Q: The target is a bacterial transposase IS110-like N-terminal domain-containing protein: MNYKQNEKINQVKESTLVVGIDIGSTTQHARAFDWRGIELGKVFPFSNSREGFESFKAWMQHLQDKYKKLDAIVGIEPTGHYWFDLGAYLEDEGILLVMVNPYAVKQTGQ

The starting design is an 84-residue minibinder: NNNFKIPEEPKNEEERIDAFFDLLGQLAMLVIRLEQAKGRSPELARAYEELREQQKKILAAGPDYDWIRTVFEEHLAAFRRLTQ

The two are predicted to dock like this:
Amino acid sequence: MNYKQNEKINQVKESTLVVGIDIGSTTQHARAFDWRGIELGKVFPFSNSREGFESFKAWMQHLQDKYKKLDAIVGIEPTGHYWFDLGAYLEDEGILLVMVNPYAVKQTGQ
Amino acid sequence: NNNFKIPEEPKNEEERIDAFFDLLGQLAMLVIRLEQAKGRSPELARAYEELREQQKKILAAGPDYDWIRTVFEEHLAAFRRLTQ
């Protein structure tokens, strides 16, 4: 694996929570998946604000606890600039972020 | 019916935590709706500010289903009353 995005995606293990985020101008929608791509929980909406990012982190940690996931990888489609504040938040929190096609991540679990 | 839906009453602690996060997401949407409506009246602006403050407190306290349900139901009812 010599492409950075592919190398990060290849780090998905049975103990990995895979999160895809659909980025909007005011509202983001997160979906979580196991390594097979089976969706865990319900879609989680959050705002592009510190309270929204804290809500997202809490939701993600809840799913990690519930489904015994030791780490997480967050994928977004890098269109526009609305993801910049979220990206900075995730970096500060030490949460691994990759720029992926969210459809490709979801399809690996079908 | 504004895409807001109170979850079914949870039957055990696992369901209470799941319902908390369902409501946490919906509360974020209600904050957005109030922010968009706050210029229409002083009452809506106050409701927005109050819900934002409650959101911070709820996040700091951890999963408390009864608290978030009370806050959400009260502010949803106020939003509907003040925007009809």

Where does it sit?

A: All structures and binding effects here come from computation, not measurement. The binder's helix 1 lies across a target strand (F44 to F46), the neighbouring loops and a helix (E51 to K66). Its helix 2 meets target E51, E54 and S55.

Q: What does the first round, F20Y/E73L, do?

A: The predicted effect is neutral, so the start remains the working design. Neither position, in binder helices 1 and 3 respectively, has a lasting target contact before or after.

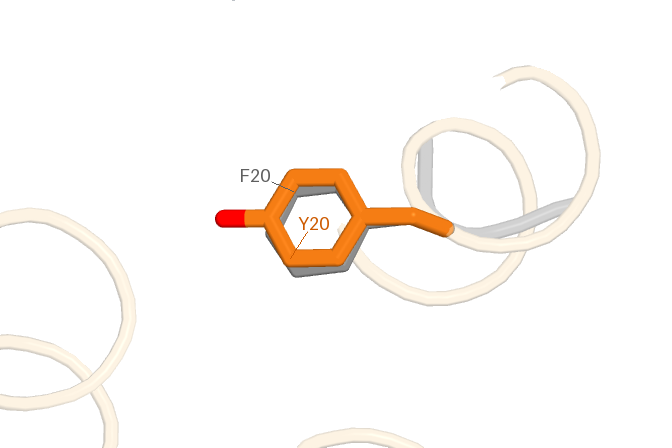
F20Y, with no target residue near enough to draw; close-ups show old side chains gray, new ones orange and target residues blue. These views use one predicted model apiece and draw its polar contacts as dashes; the discussion ignores those that don't recur across predictions.

Q: And D22I/I32M?

A: It ranks far worse. In helix 1, D22 forms a salt bridge with target K42, and I32 rests against target loop residues T27 and S47. Isoleucine cannot keep that bridge, but the variant has no reliable placement, and either mutation could be responsible.

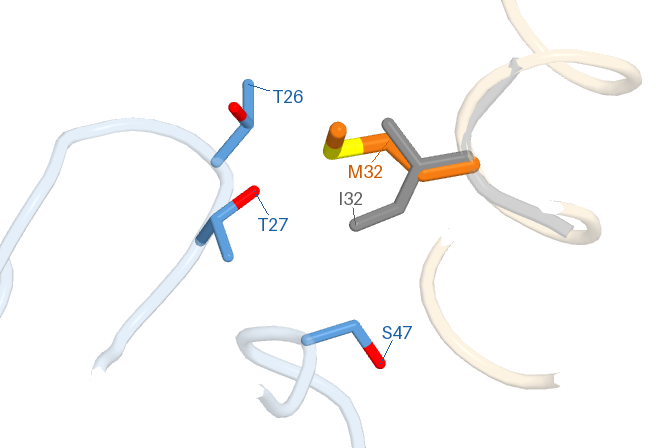
I32M, overlaid on the earlier pose, with target T26, T27 and S47.

Q: What about F21Y?

A: The modelled interaction gets weaker. Both rings reach from helix 1 to target A58, W59 and H62, but binder I17 loses target H62 and binder M29 loses target T27. The added hydroxyl may nudge the helix.

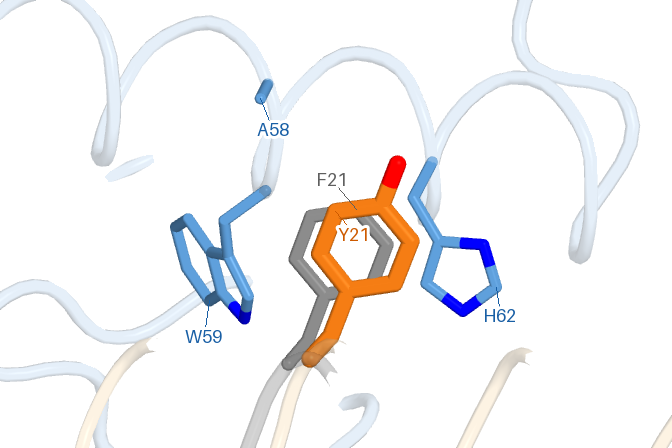
F21Y with target A58, W59 and H62.

Q: How does A28K fare?

A: The predicted effect is strongly negative. A28, in helix 1, only grazes target P45 and F46, and with lysine the binder's position becomes uncertain. A long, charged side chain may not fit against this strand.

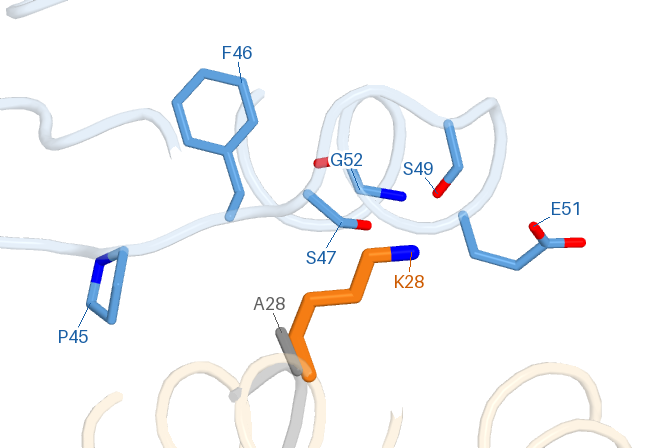
A28K, overlaid on the earlier pose, with target P45, F46, S47 and E51.

Q: And A28P?

A: This also ranks far worse. No dependable arrangement replaces alanine's light contact. Proline lacks a backbone amide hydrogen and could distort helix 1.

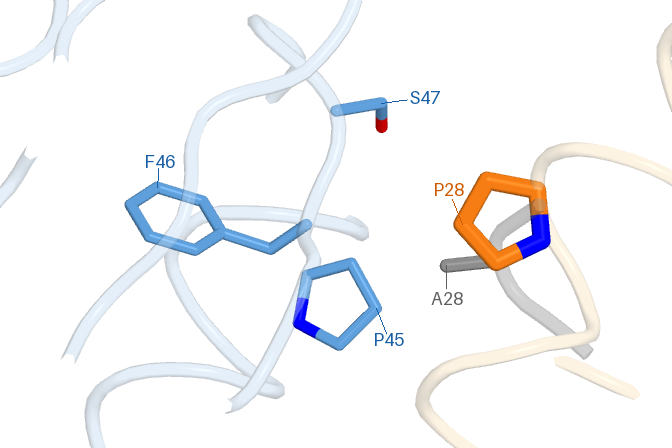
A28P with target P45, F46 and S47.

Q: What happens with D18N/G25T?

A: The modelled interaction gets much weaker. In helix 1, D18 hydrogen-bonds to target H62 and pairs with target K66, while G25 skims target F44 and P45. The variant cannot be placed with confidence. Lost charge at 18, added bulk at 25 or both could explain it.

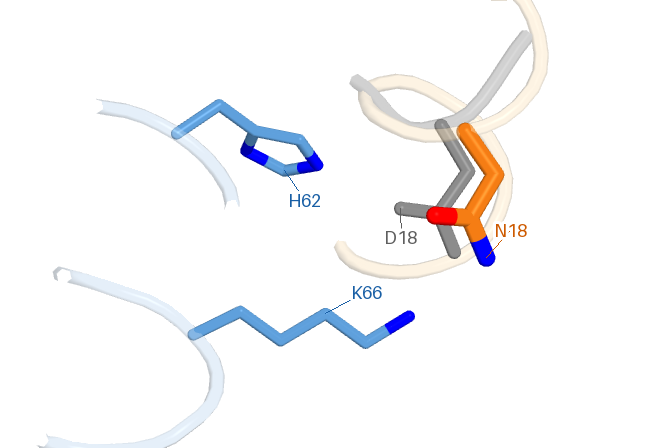
D18N, overlaid on the earlier pose, with target H62 and K66.

Q: And I17R/R52K?

A: It ranks better and becomes the working design. In helix 1, R17 lies against target H62 as isoleucine does. In helix 2, K52 gives up arginine's salt bridge to target E51. These contacts don't explain the gain, and neither mutation can be credited alone.

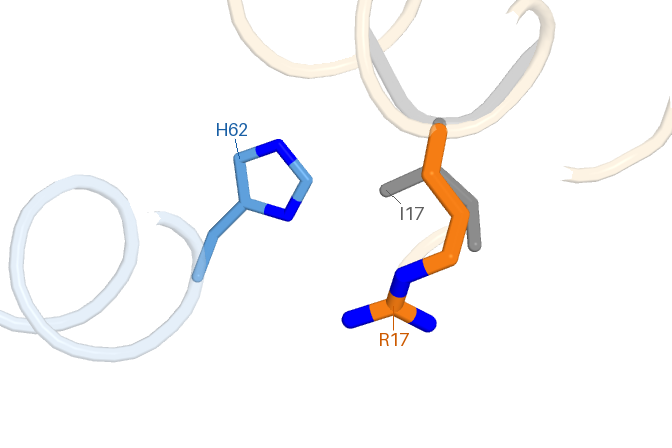
I17R with target H62.

Q: What does L59F do?

A: Its predicted effect is strongly negative. L59, in helix 2, fits against target E51, E54 and S55. Phenylalanine trades E51 for target A58, and binder I32 loses target S47, suggesting that the larger ring shifts how the binder sits.

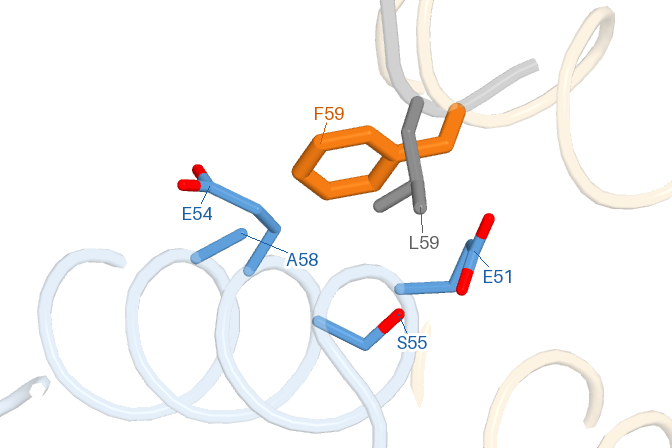
L59F with target E51, E54, S55 and A58.

Q: How does the round with E14I/D18E go?

A: It ranks worse. Isoleucine removes the working design's salt bridge from E14, in helix 1, to target K66. E18 keeps aspartate's bonds to target H62 and K66 and also leans on that lysine, but binder D22 loses target K42. Either lost bridge might matter.

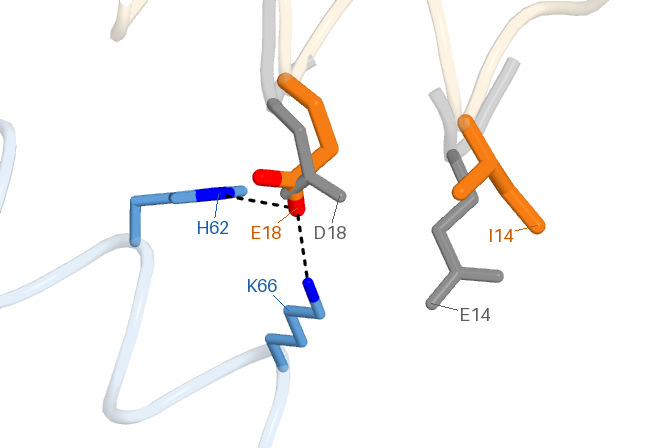
E14I/D18E with target H62 and K66.

Q: And D18Y?

A: The modelled interaction gets much weaker, with no trustworthy placement. Tyrosine cannot reproduce aspartate's salt bridge to target K66, and its ring may be awkward beside target H62.

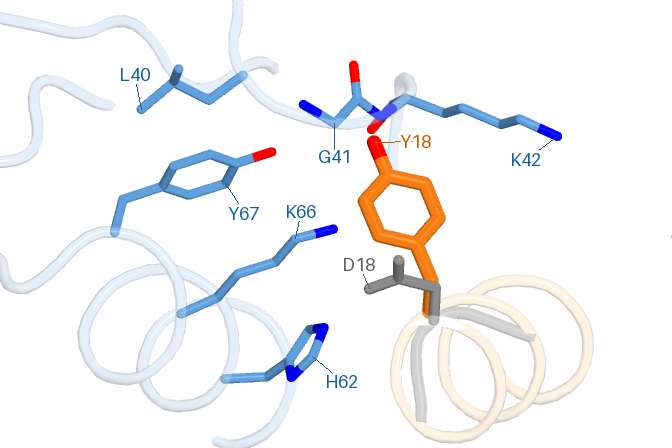
D18Y, overlaid on the earlier pose, with target K42, H62, K66 and Y67.

Q: What about A28N?

A: The modelled interaction gets stronger, and A28N joins I17R/R52K in the working design. Where alanine hardly reaches the target, asparagine hydrogen-bonds to the P45 backbone and to S55, and rests on F46. Its compact amide can both donate and accept hydrogen bonds, which probably suits this spot. That apparently outweighs binder E14 losing target K66 and binder M29 losing target T27.

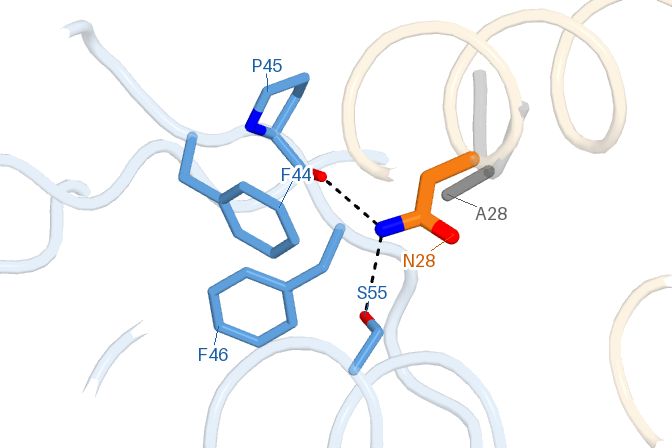
A28N with target F44, P45, F46 and S55.

Q: What comes of K56D/L59A?

A: The predicted effect is negative. In helix 2, position 56 still touches target E51, but now puts like charges together. A59 loses leucine's contacts with target E51, E54 and S55. Both changes plausibly hurt, and a new salt bridge from binder K52 to target E51 does not compensate.

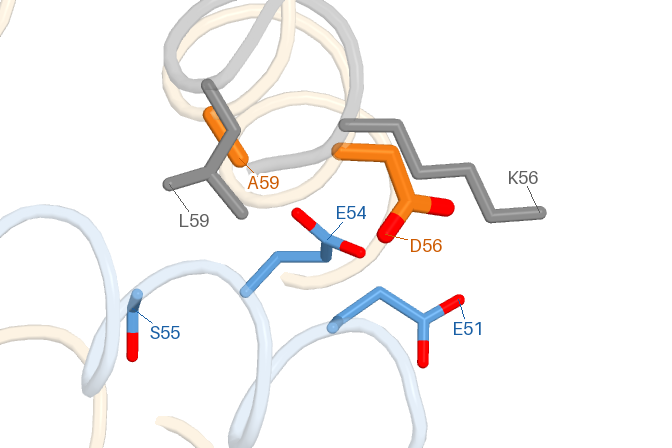
K56D/L59A with target E51, E54 and S55.

Q: What does F21Y do in this working design?

A: It ranks about the same and is not kept. Either ring again meets target A58, W59 and H62. This time no contacts are lost elsewhere, so the hydroxyl's cost seems to depend on the rest of the binder.

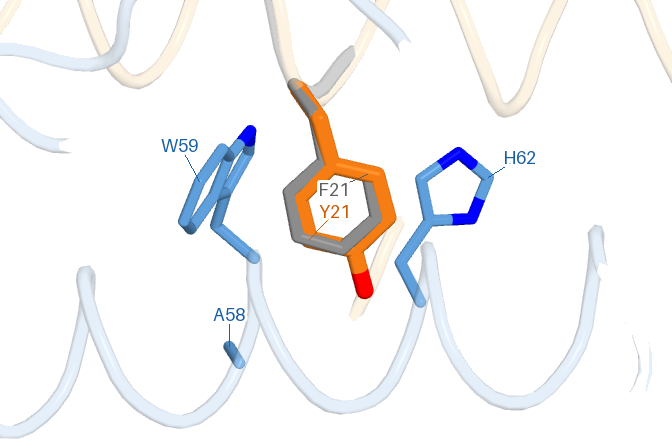
F21Y with target A58, W59 and H62.

Q: And G25L/Q36D?

A: The pair ranks far worse. In helix 1, L25 presses on target F44 and P45, which glycine only brushes, and D36 loses glutamine's faint contact with target T26. Binder N28, I32 and K56 lose their packing against target F46, S47 and E51, respectively. Leucine may prop the binder away, though Q36D could contribute.

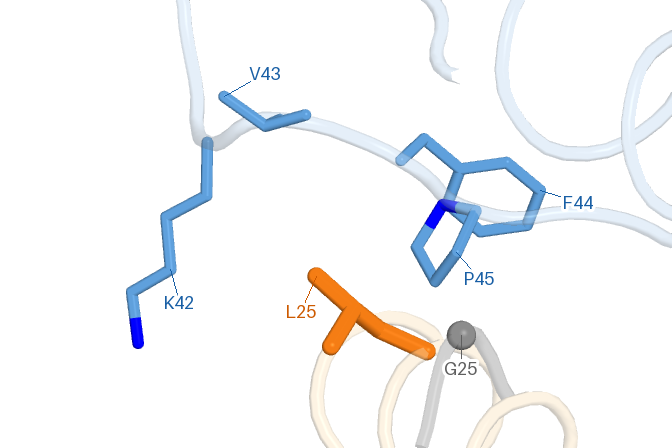
G25L with target K42, V43, F44 and P45.

Q: How about N28I?

A: The predicted effect is strongly negative, and the binder has no convincing placement. Isoleucine is similar in size to asparagine, but its side chain cannot hydrogen-bond to target P45 or S55, and its branch near the backbone may crowd the strand.

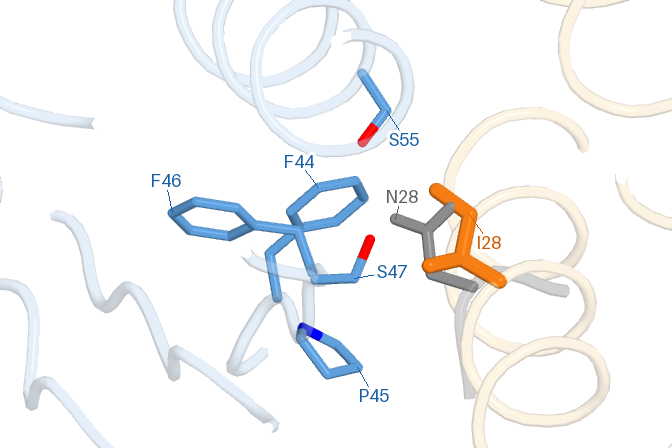
N28I, overlaid on the earlier pose, with target F44, P45, F46, S47 and S55.

Q: And G25D?

A: The modelled interaction gets much weaker. Glycine's glancing contact with target F44 and P45 gives way to an uncertain arrangement. Aspartate probably brings bulk and charge where the helix passes close to nonpolar residues.

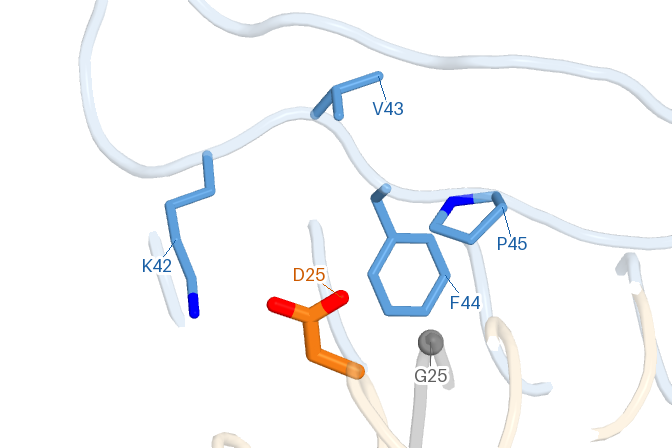
G25D with target K42, V43, F44 and P45.

Q: Which design is best overall?

A: The one carrying I17R/A28N/R52K, which ranks far better than the start: NNNFKIPEEPKNEEERRDAFFDLLGQLNMLVIRLEQAKGRSPELARAYEELKEQQKKILAAGPDYDWIRTVFEEHLAAFRRLTQ

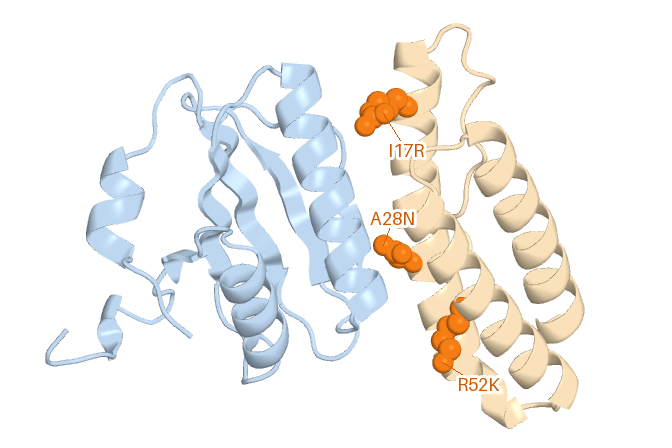
The final complex, with the target pale blue, the binder pale orange and the I17R/A28N/R52K side chains as orange spheres.

Q: What does this target want from a binder?

A: The predictions favor a helix lying close along the target strand, with glycine at binder position 25 and asparagine at 28 to hydrogen-bond with the target's P45 backbone and S55. They also favor aspartate at 18, facing target H62 and K66, phenylalanine at 21 against target A58, W59 and H62, and leucine at 59 against the same helix. Binder R17 and K52 are supported only as a pair.

The best model also keeps binder D22 and K56 near the opposite charges of target K42 and E51, plus nonpolar packing from binder L24, M29 and I32, though no round isolates these.

The predictions argue against larger side chains at 25, lysine, proline or isoleucine at 28, tyrosine at 18 and phenylalanine at 59. Less certainly, they disfavor tyrosine at 21, and an acid at 56 combined with alanine at 59.